# Tuning a nanobody against a Fulvivirga peptidase M48 protein

The target was the peptidase M48 domain-containing protein from Fulvivirga.

Target sequence, possibly a single domain of the protein: MSTARKISQAKYIEQEDLEQFANKKVIPEILRKEILTALSYYPMLKDTTITFAFKESFRKHFMQAQPVISTMFRRREEREYIILMNKYFEIEDERIFIDSMPVDVLVGWIGHELGHIVDYTHRGFFSLIKFGIGYLISKSFIIGAERVADTYAIHQGLAGHLIQTKNYILNHTHLPDRFKSKIRRLYMPPEEVMMLVEKAHK

Starting nanobody, numbered sequentially rather than by an antibody scheme: EVQLVESGGGLVQPGGSLTLSCAASGFTFSTAILAWYRQAPGKKRELVAGVGLRGRTGYMDSVKGRFTISRDNAKNSVYLQMNSLRAEDTAVYYCAALVSRDDWEAYWGQGTLVTVSS

Co-folded model of the target and the binder:
């Protein structure tokens, strides 16, 4: 049997108990359970102000965590963050609405974005500028940054969810092979996630 | 239309000083992070200095104490005062603006050449 079955067991929390993770969070009603579930894996973000918002127009990134620019000059603990989400994932003529995706896939995707926020909370002002512009212009920088986010998510216990997310994307029959190849180049593949989990158990 | 126009580059001797200027238009200047990047021949473009909305600054290690970034929101301009110039500071210097609407966006000027040579 694959290691993925052991990793994919999800944390199940009643909705009322999940609301304890909403401190300083602005969360839409759509995906509220998935967002709170992902937040439950990140106790270090308990007092971090994070807004989850759907984009008004379609953007190329399905989800994107970023610092709120007007707060970047503040002390690290006072900075604010936003996770911008598309209502659907679209490549060429294929469209998958966010609310039709499996819960574990969404928790994995949101958990990955929260991993970015953990990384941002460790960066000084100069480093955040370097990150923001480096991410926009350098493929090698993107690869490194995305792997850091996955590493934080794995350390917080989201490896199983990450594997579900990555497999969902990679195994979707309607998406073009070139898009799947792009995902494999830029993001940690599920086989590497499994390897890191096995190392952590030893 | 976003425009960033650098000026003030030129030839200067080691130990000399130079002030770079960047005039900006086409976006709300006061809500952007402004930065200077540089690119030496055969090297990657690197962040030199940045200035935040309320004037907080940051510098790469090799220029701390020698370079000063500043902004003038009334003139929609950002400046880089470069003192104690060294041969290693020779590069094309680029003004950059980092803006957040839905996603982060970066805008660039065309660059101005600074040559430090005896």
């Amino acid at each position: 049997m694959s290691t993925a079955r052991k990793i994919s067991q999800a944390k199940y929390i009643e909705q009322e108990d999940l609301e304890q993770f909403a401190n300083k969070k602005v969360i839409p009603e759509i995906l509220r359970k998935e967002i709170l579930t992902a937040l439950s894996y990140y106790p270090m973000l308990k007092d971090t102000t994070i807004t989850f918002a759907f984009k008004e127009s379609f953007r190329k990134h399905f989800m994107q965590a970023q610092p709120v620019i007007s707060t970047m000059f503040r002390r690290r603990e006072e900075r604010e963050y936003i996770i911008l989400m598309n209502k659907y994932f679209e490549i060429e003529d294929e469209r998958i609405f966010i609310d039709s995706m499996p819960v574990d896939v969404l928790v994995g995707w949101i958990g990955h974005e929260l991993g970015h926020i953990v990384d941002y909370t460790h960066r000084g002002f100069f480093s955040l500028i370097k990150f923001g512009i480096g991410y926009l212009i350098s493929k090698s920088f993107i690869i490194g940054a995305e792997r850091v986010a996955d590493t934080y998510a794995i350390h917080q216990g989201l490896a199983g969810h990450l594997i579900q997310t990555k497999n969902y994307i990679l195994n979707h029959t309607h998406l073009p092979d070139r898009f799947k190849s792009k995902i494999r180049r830029l993001y940690m593949p599920p086989e590497e996630v499994m390897m890191l989990v096995e190392k952590a158990h030893k | 239309e976003v425009q960033l126009v650098e000026s003030g580059g030129g030839l200067v001797q080691p130990g000399g000083s130079l002030t770079l200027s960047c005039a900006a238009s086409g976006f709300t200047f006061s809500t952007a992070i402004l930065a200077w990047y540089r690119q030496a021949p055969g090297k990657k473009r690197e962040l030199v200095a940045g200035v935040g909305l309320r004037g907080r600054t940051g510098y790469m290690d090799s220029v701390k104490g020698r370079f000063t970034i500043s902004r003038d929101n009334a003139k929609n301009s950002v400046y880089l005062q470069m003192n104690s110039l060294r041969a290693e500071d020779t590069a094309v210097y680029y003004c950059a603006a980092l803006v957040s609407r839905d996603d982060w966006e970066a805008y660039w000027g065309q660059g101005t050449l600074v040559t430090v040579s005896s």

All structures and outcomes described here were computed, by predicting each complex and assessing its interface, and none was measured.

## 1. D103W

The mutation D103W, in the binder's CDR3 loop, was predicted to diminish binding. The aspartate had formed salt bridges with target K55 and R59. Tryptophan lay against target R59, Q64 and L84, but had no charge to pair with the basic side chains. Its added surface apparently did not repay that loss, and the starting sequence remained the working design.

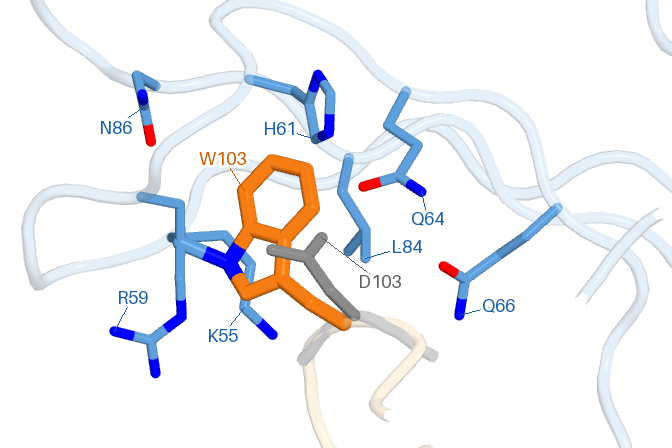
D103W is shown near target K55, R59, Q64 and L84, with the old side chain in gray, the new one in orange and target residues in blue. In every panel, a dashed line is a polar contact in that particular model; the text follows the consensus of the predictions, so the two can differ.

## 2. D102F and W104P

Together, the CDR3 mutations D102F and W104P were expected to reduce affinity. Binder D102 had made a backbone hydrogen bond to target Q66, whereas phenylalanine only grazed target K55, Q66 and L84. Binder W104 had rested against target Q66, P67, I69, M72 and G132 and hydrogen-bonded to the P67 backbone. Of these partners, proline kept only Q66.

Losing the broad indole ring was a plausible cause, though the step did not separate the two mutations. Neither was kept.

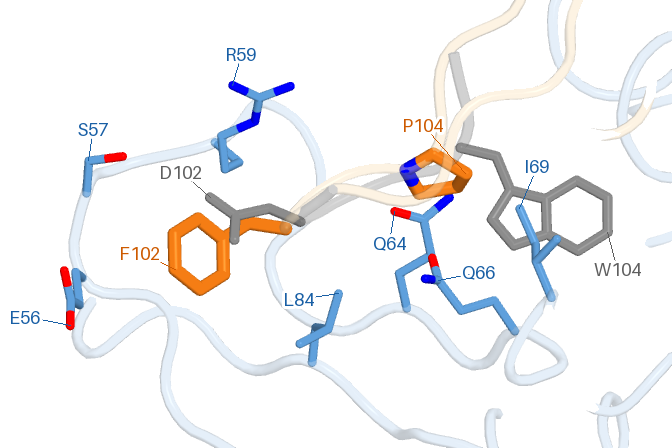
D102F and W104P are shown with target residues including R59, Q66, I69 and L84.

## 3. V51I and L53R

With V51I and L53R in CDR2, the nanobody was far less likely to bind, by the model. Binder V51 had only brushed target F125, while L53 had leaned on target S70. The variant could not be placed reliably on the target, so there were no new contacts to interpret. Extra bulk at position 51 or a long, charged side chain at 53 could have been responsible, and both were dropped.

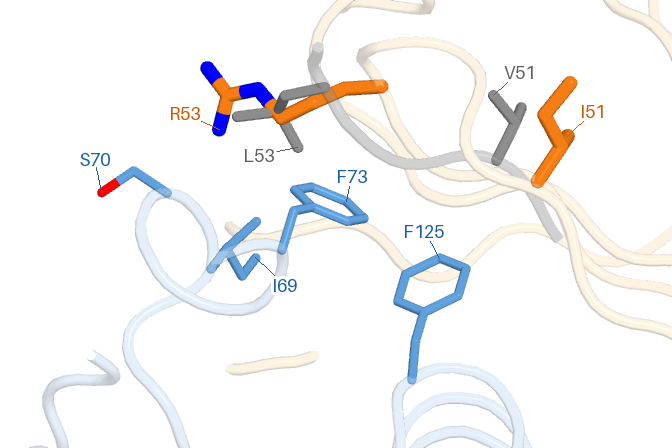
V51I and L53R are shown with target I69, S70, F73 and F125.

## 4. G52M and V99I

Pairing G52M in CDR2 with V99I in CDR3 was predicted to diminish binding sharply. Both original residues had made only marginal contact, G52 with target F125 and V99 with target I69, and the variant yielded no trustworthy complex. Glycine fits spaces and backbone shapes that methionine cannot, which offered one possible explanation, but V99I could not be ruled out. The working design stayed as it was.

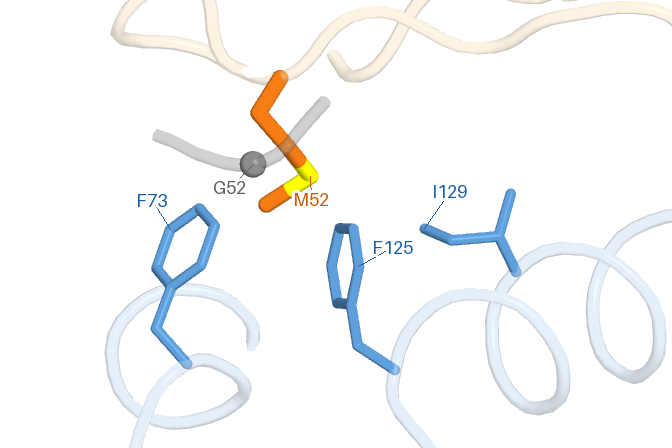
G52M is shown with target F73, F125 and I129.

## 5. R56N

The CDR2 mutation R56N was expected to enhance affinity greatly. Arginine had lain against target F73 and F125 and hydrogen-bonded to the backbone of target F73 and R74, but it had also held a positive charge close to target R79. Asparagine kept the aromatic contacts while giving up both the charge and those hydrogen bonds. Elsewhere, binder L53 reached target I69, and binder D103 lost its salt bridge to target R59.

Relief of charge repulsion, perhaps helped by the smaller side chain, seemed to outweigh the lost bonds. R56N entered the working design.

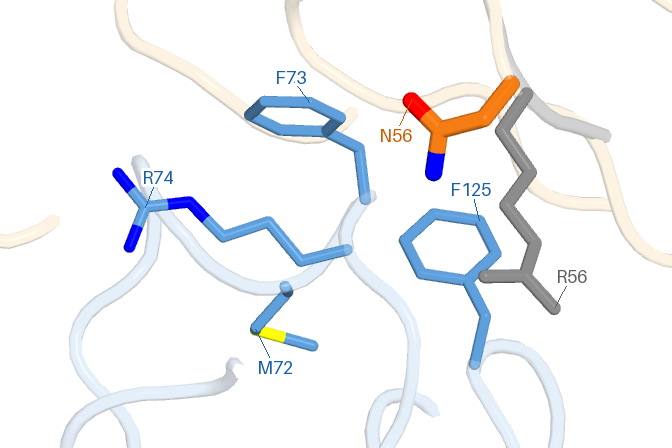
R56N is shown with target M72, F73, R74 and F125.

## 6. D102E

Predicted binding was essentially unchanged by D102E in CDR3. In the new working design, binder D102 had sat against target R59 in a salt bridge. Glutamate, longer by one methylene group, hydrogen-bonded to target S57 instead, and binder L98 lost its contact with target I133. The exchange of polar partners appeared roughly even, and the aspartate was retained.

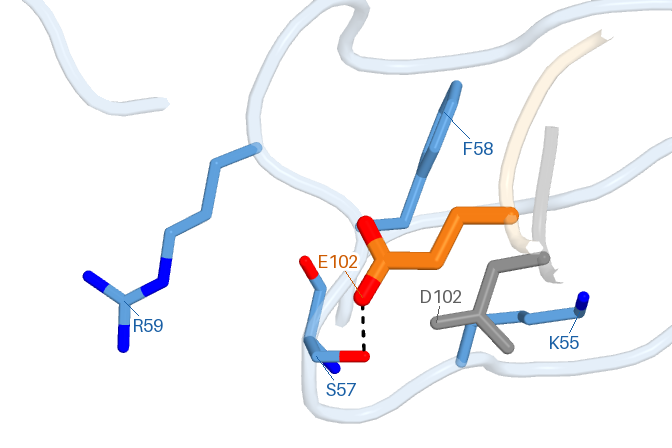
D102E is shown with target K55, S57, F58 and R59.

## 7. R54Y

R54Y, in CDR2, made the design much less likely to bind, by the model. Tyrosine met target F73 just as arginine had, so the local contacts did not explain the result. The differences lay in CDR3: binder D102 gained a backbone hydrogen bond and D103 a salt bridge, both to target R59, while W104 lost contact with target P67 and G132.

A less well seated W104 may have mattered, or position 54 may have suited a flexible, positive side chain better than a rigid ring. The mutation was discarded.

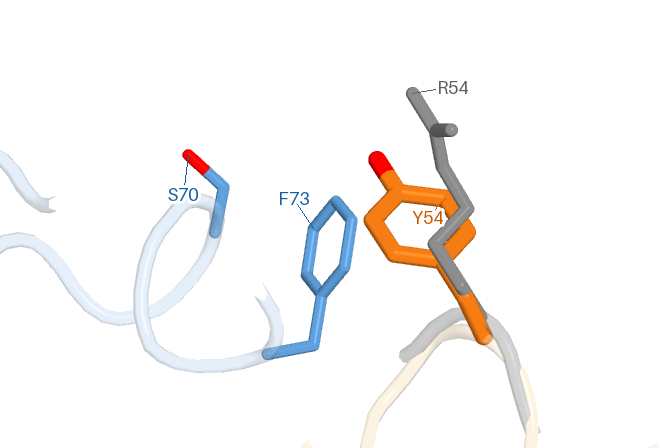
R54Y is shown with target S70 and F73.

## 8. R54K and D103P

Combining R54K in CDR2 with D103P in CDR3 was predicted to boost binding. Lysine preserved the positive charge and the contact with target F73. Proline traded the salt bridge to target K55 for nonpolar contact with target F58 and L84. Around it, binder L98 reached target I69, binder R101 made a backbone hydrogen bond to target Q66, and binder D102 settled against target K55. Binder L53 and W104 drew away from target I69 and M72, respectively.

Tryptophan at 103 had also reached L84 in step 1, so hydrophobicity alone was an unlikely explanation. Proline's compact ring may have shaped the loop favorably, although neither mutation was tested alone. Both were carried forward.

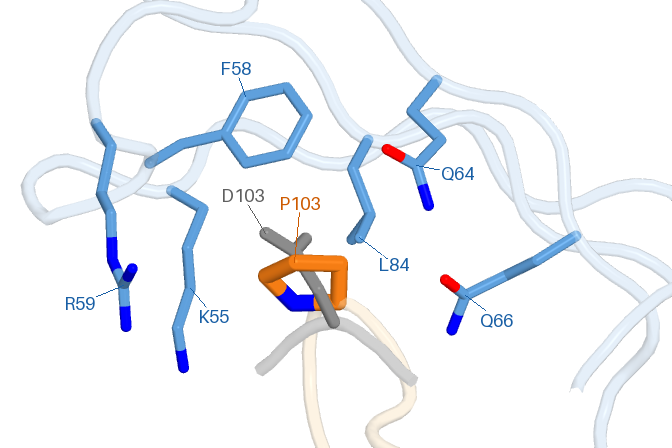
D103P is shown with target residues including K55, F58, R59 and L84.

## 9. N56M

Affinity was expected to fall with N56M in CDR2. Asparagine at this stage contacted target F73. Methionine touched both F73 and target F125, but binder I33 lost its own contact with F125, so the longer side chain may simply have displaced a useful neighbor. Because methionine is also uncharged, the result suggested that small size or polarity mattered here as well as charge. N56 stayed.

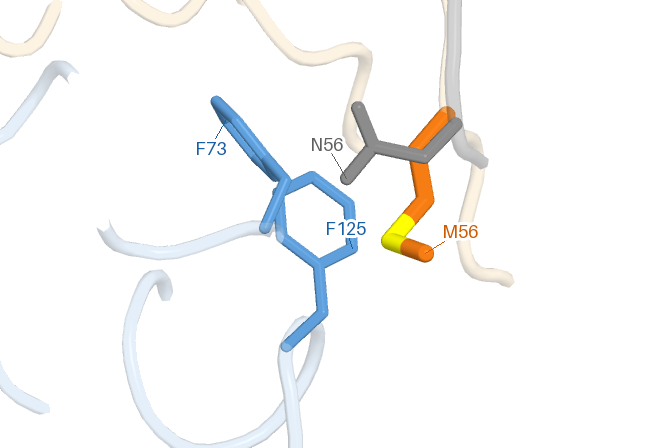
N56M is shown with target F73 and F125.

## 10. S100A and A106D

The CDR3 pair S100A and A106D left the nanobody far less likely to bind, by the model. Binder S100 had contacted target I69, and A106 had nestled against target I133 and L136. No dependable binding arrangement emerged for the variant. Removing the serine hydroxyl could have unsettled the loop, or a charge beside nonpolar residues could have been costly; this step alone could not distinguish the two. The pair was not adopted.

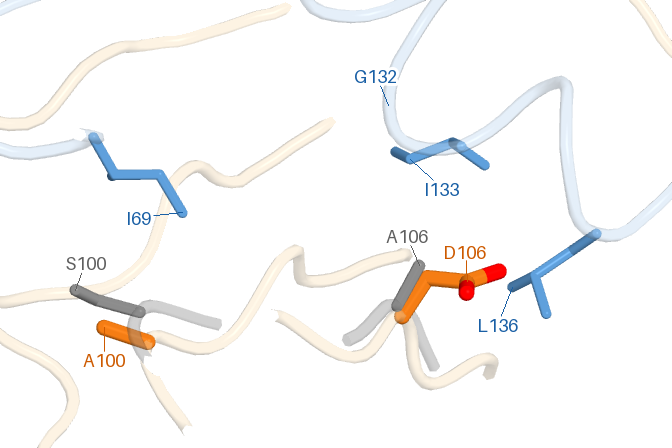
S100A and A106D are overlaid on the earlier design's pose, with target I69, G132, I133 and L136.

## 11. Y59F

Y59F, in CDR2, made no appreciable difference to predicted affinity. Tyrosine and phenylalanine each only skimmed target F126, which suggested that the hydroxyl group distinguishing them did little at the interface. The working design kept its tyrosine.

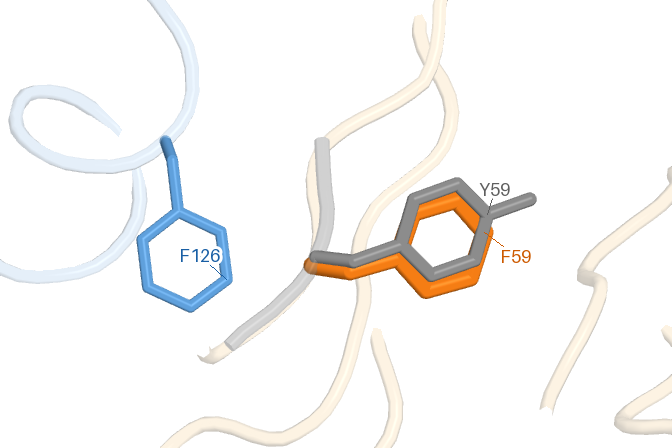
Y59F is shown with target F126.

## 12. G58H

Introducing G58H into CDR2 was expected to reduce affinity. Glycine had been just within reach of target F125 and F126, and histidine pressed against both rings. The added contact did not account for the decline, though burying a polar ring or straining the backbone might have. Glycine was retained.

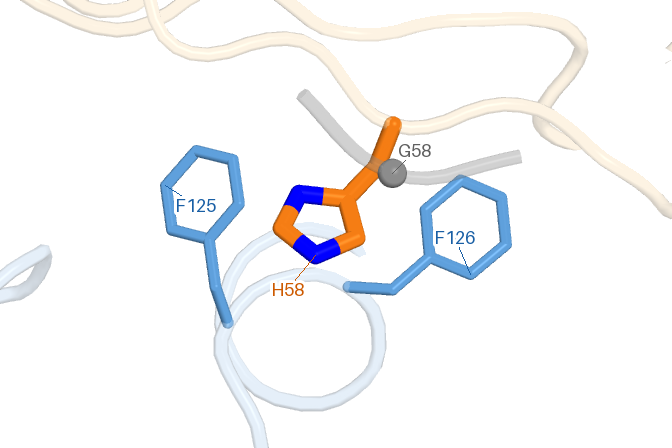
G58H is shown with target F125 and F126.

## 13. A96S and Y107D

A96S and Y107D, at opposite ends of CDR3, were predicted to diminish binding severely. Serine, like alanine, made only glancing contact with target I133, and neither residue at 107 engaged the target consistently. Binder R101 lost its backbone hydrogen bond to target Q66.

So modest a change in contacts explained little. One or both mutations may have weakened the loop's support within the nanobody, and both were left behind.

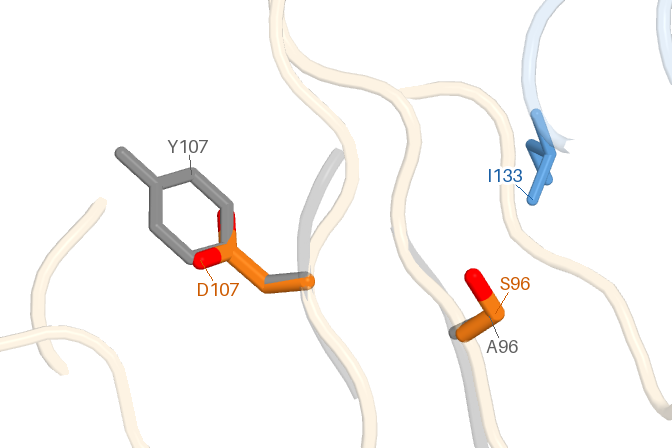
A96S and Y107D are shown with target I133.

## 14. Y59F and A106D

With Y59F in CDR2 and A106D in CDR3, the design was more likely to bind, by the model. Position 59 still only skimmed target F126. Aspartate at 106 kept alanine's contact with target I133, gave up target L136 and hydrogen-bonded to the backbone of target G134. Nearby, binder Y37 gained a hydrogen bond to the I133 backbone, binder A96 closed against I133, and binder W108 met G134. The bond from binder R101 to target Q66 disappeared again, so it was evidently dispensable.

Since Y59F alone had been neutral, A106D was the likely source of the gain, plausibly because its carboxylate could accept a backbone hydrogen bond. That also cast suspicion on S100A, alone or in combination, in step 10. Y59F and A106D both joined the working design.

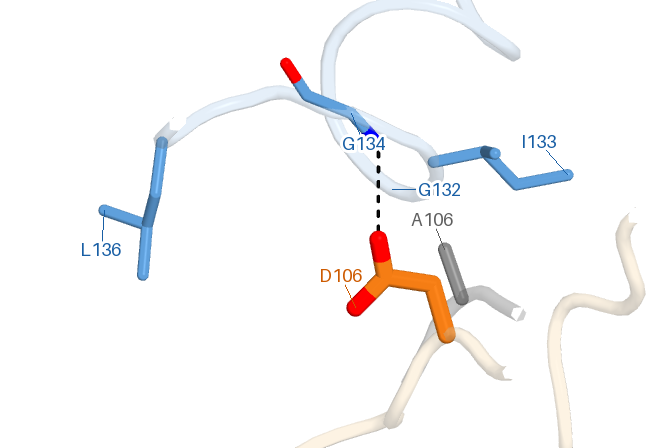
A106D is shown with target G132, I133, G134 and L136.

## 15. W104D

The CDR3 mutation W104D was expected to reduce affinity drastically. Tryptophan had spanned target Q66, P67, I69, F131 and G132, with a backbone hydrogen bond to Q66. With aspartate, the model found no convincing way to seat the nanobody. A small, charged side chain presumably could not cover this largely nonpolar patch, in keeping with step 2, where W104 had also been removed. The tryptophan stayed.

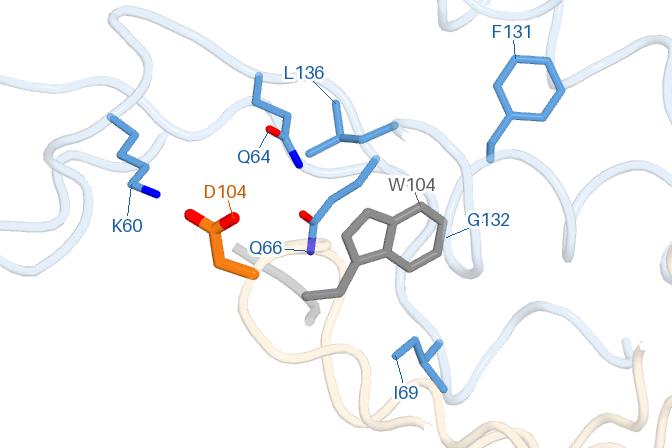
W104D is overlaid on the earlier design's pose, with target residues including Q66, I69, F131 and G132.

## The resulting design and what the target favored

The best design came from step 14. It carried R54K, R56N, Y59F, D103P and A106D, had a confidently modelled interface, and was predicted to bind far better than the starting nanobody.

Final sequence: EVQLVESGGGLVQPGGSLTLSCAASGFTFSTAILAWYRQAPGKKRELVAGVGLKGNTGFMDSVKGRFTISRDNAKNSVYLQMNSLRAEDTAVYYCAALVSRDPWEDYWGQGTLVTVSS

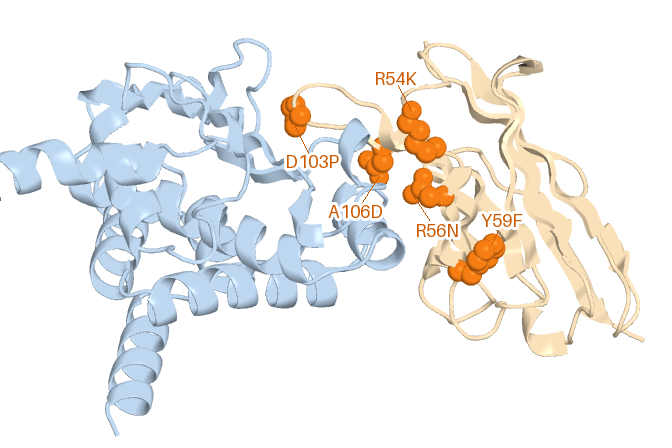
The whole final complex is shown with the target in pale blue, the binder in pale orange and the side chains that differ from the start as orange spheres.

The predictions favored a largely hydrophobic interface. Binder W104 supplied a large aromatic ring between target Q66, P67 and I69 and target F131 and G132. Binder I33, L47 and M60, which were never varied, together covered the target helix bearing F125, F126 and I129. Binder Y37, A96, L98 and W108 gathered around target I133, with Y37 and D106 adding hydrogen bonds to the target backbone.

Around that core, the model preferred a small, neutral, polar residue at binder position 56 and a flexible, positive one at 54, both beside target F73. The best design also had an acid at 102, paired with target K55, and a compact proline at 103, against target F58 and L84. Position 59 accepted either tyrosine or phenylalanine.

The predictions argued against replacing binder W104, placing a positive charge near target R79, or putting aromatic rings at binder positions 54, 58 or 103. They also suggested caution at binder V51, G52, L53, A96, V99, S100 and Y107, although these were changed only in pairs. Added contact from a larger side chain did not by itself improve predicted binding.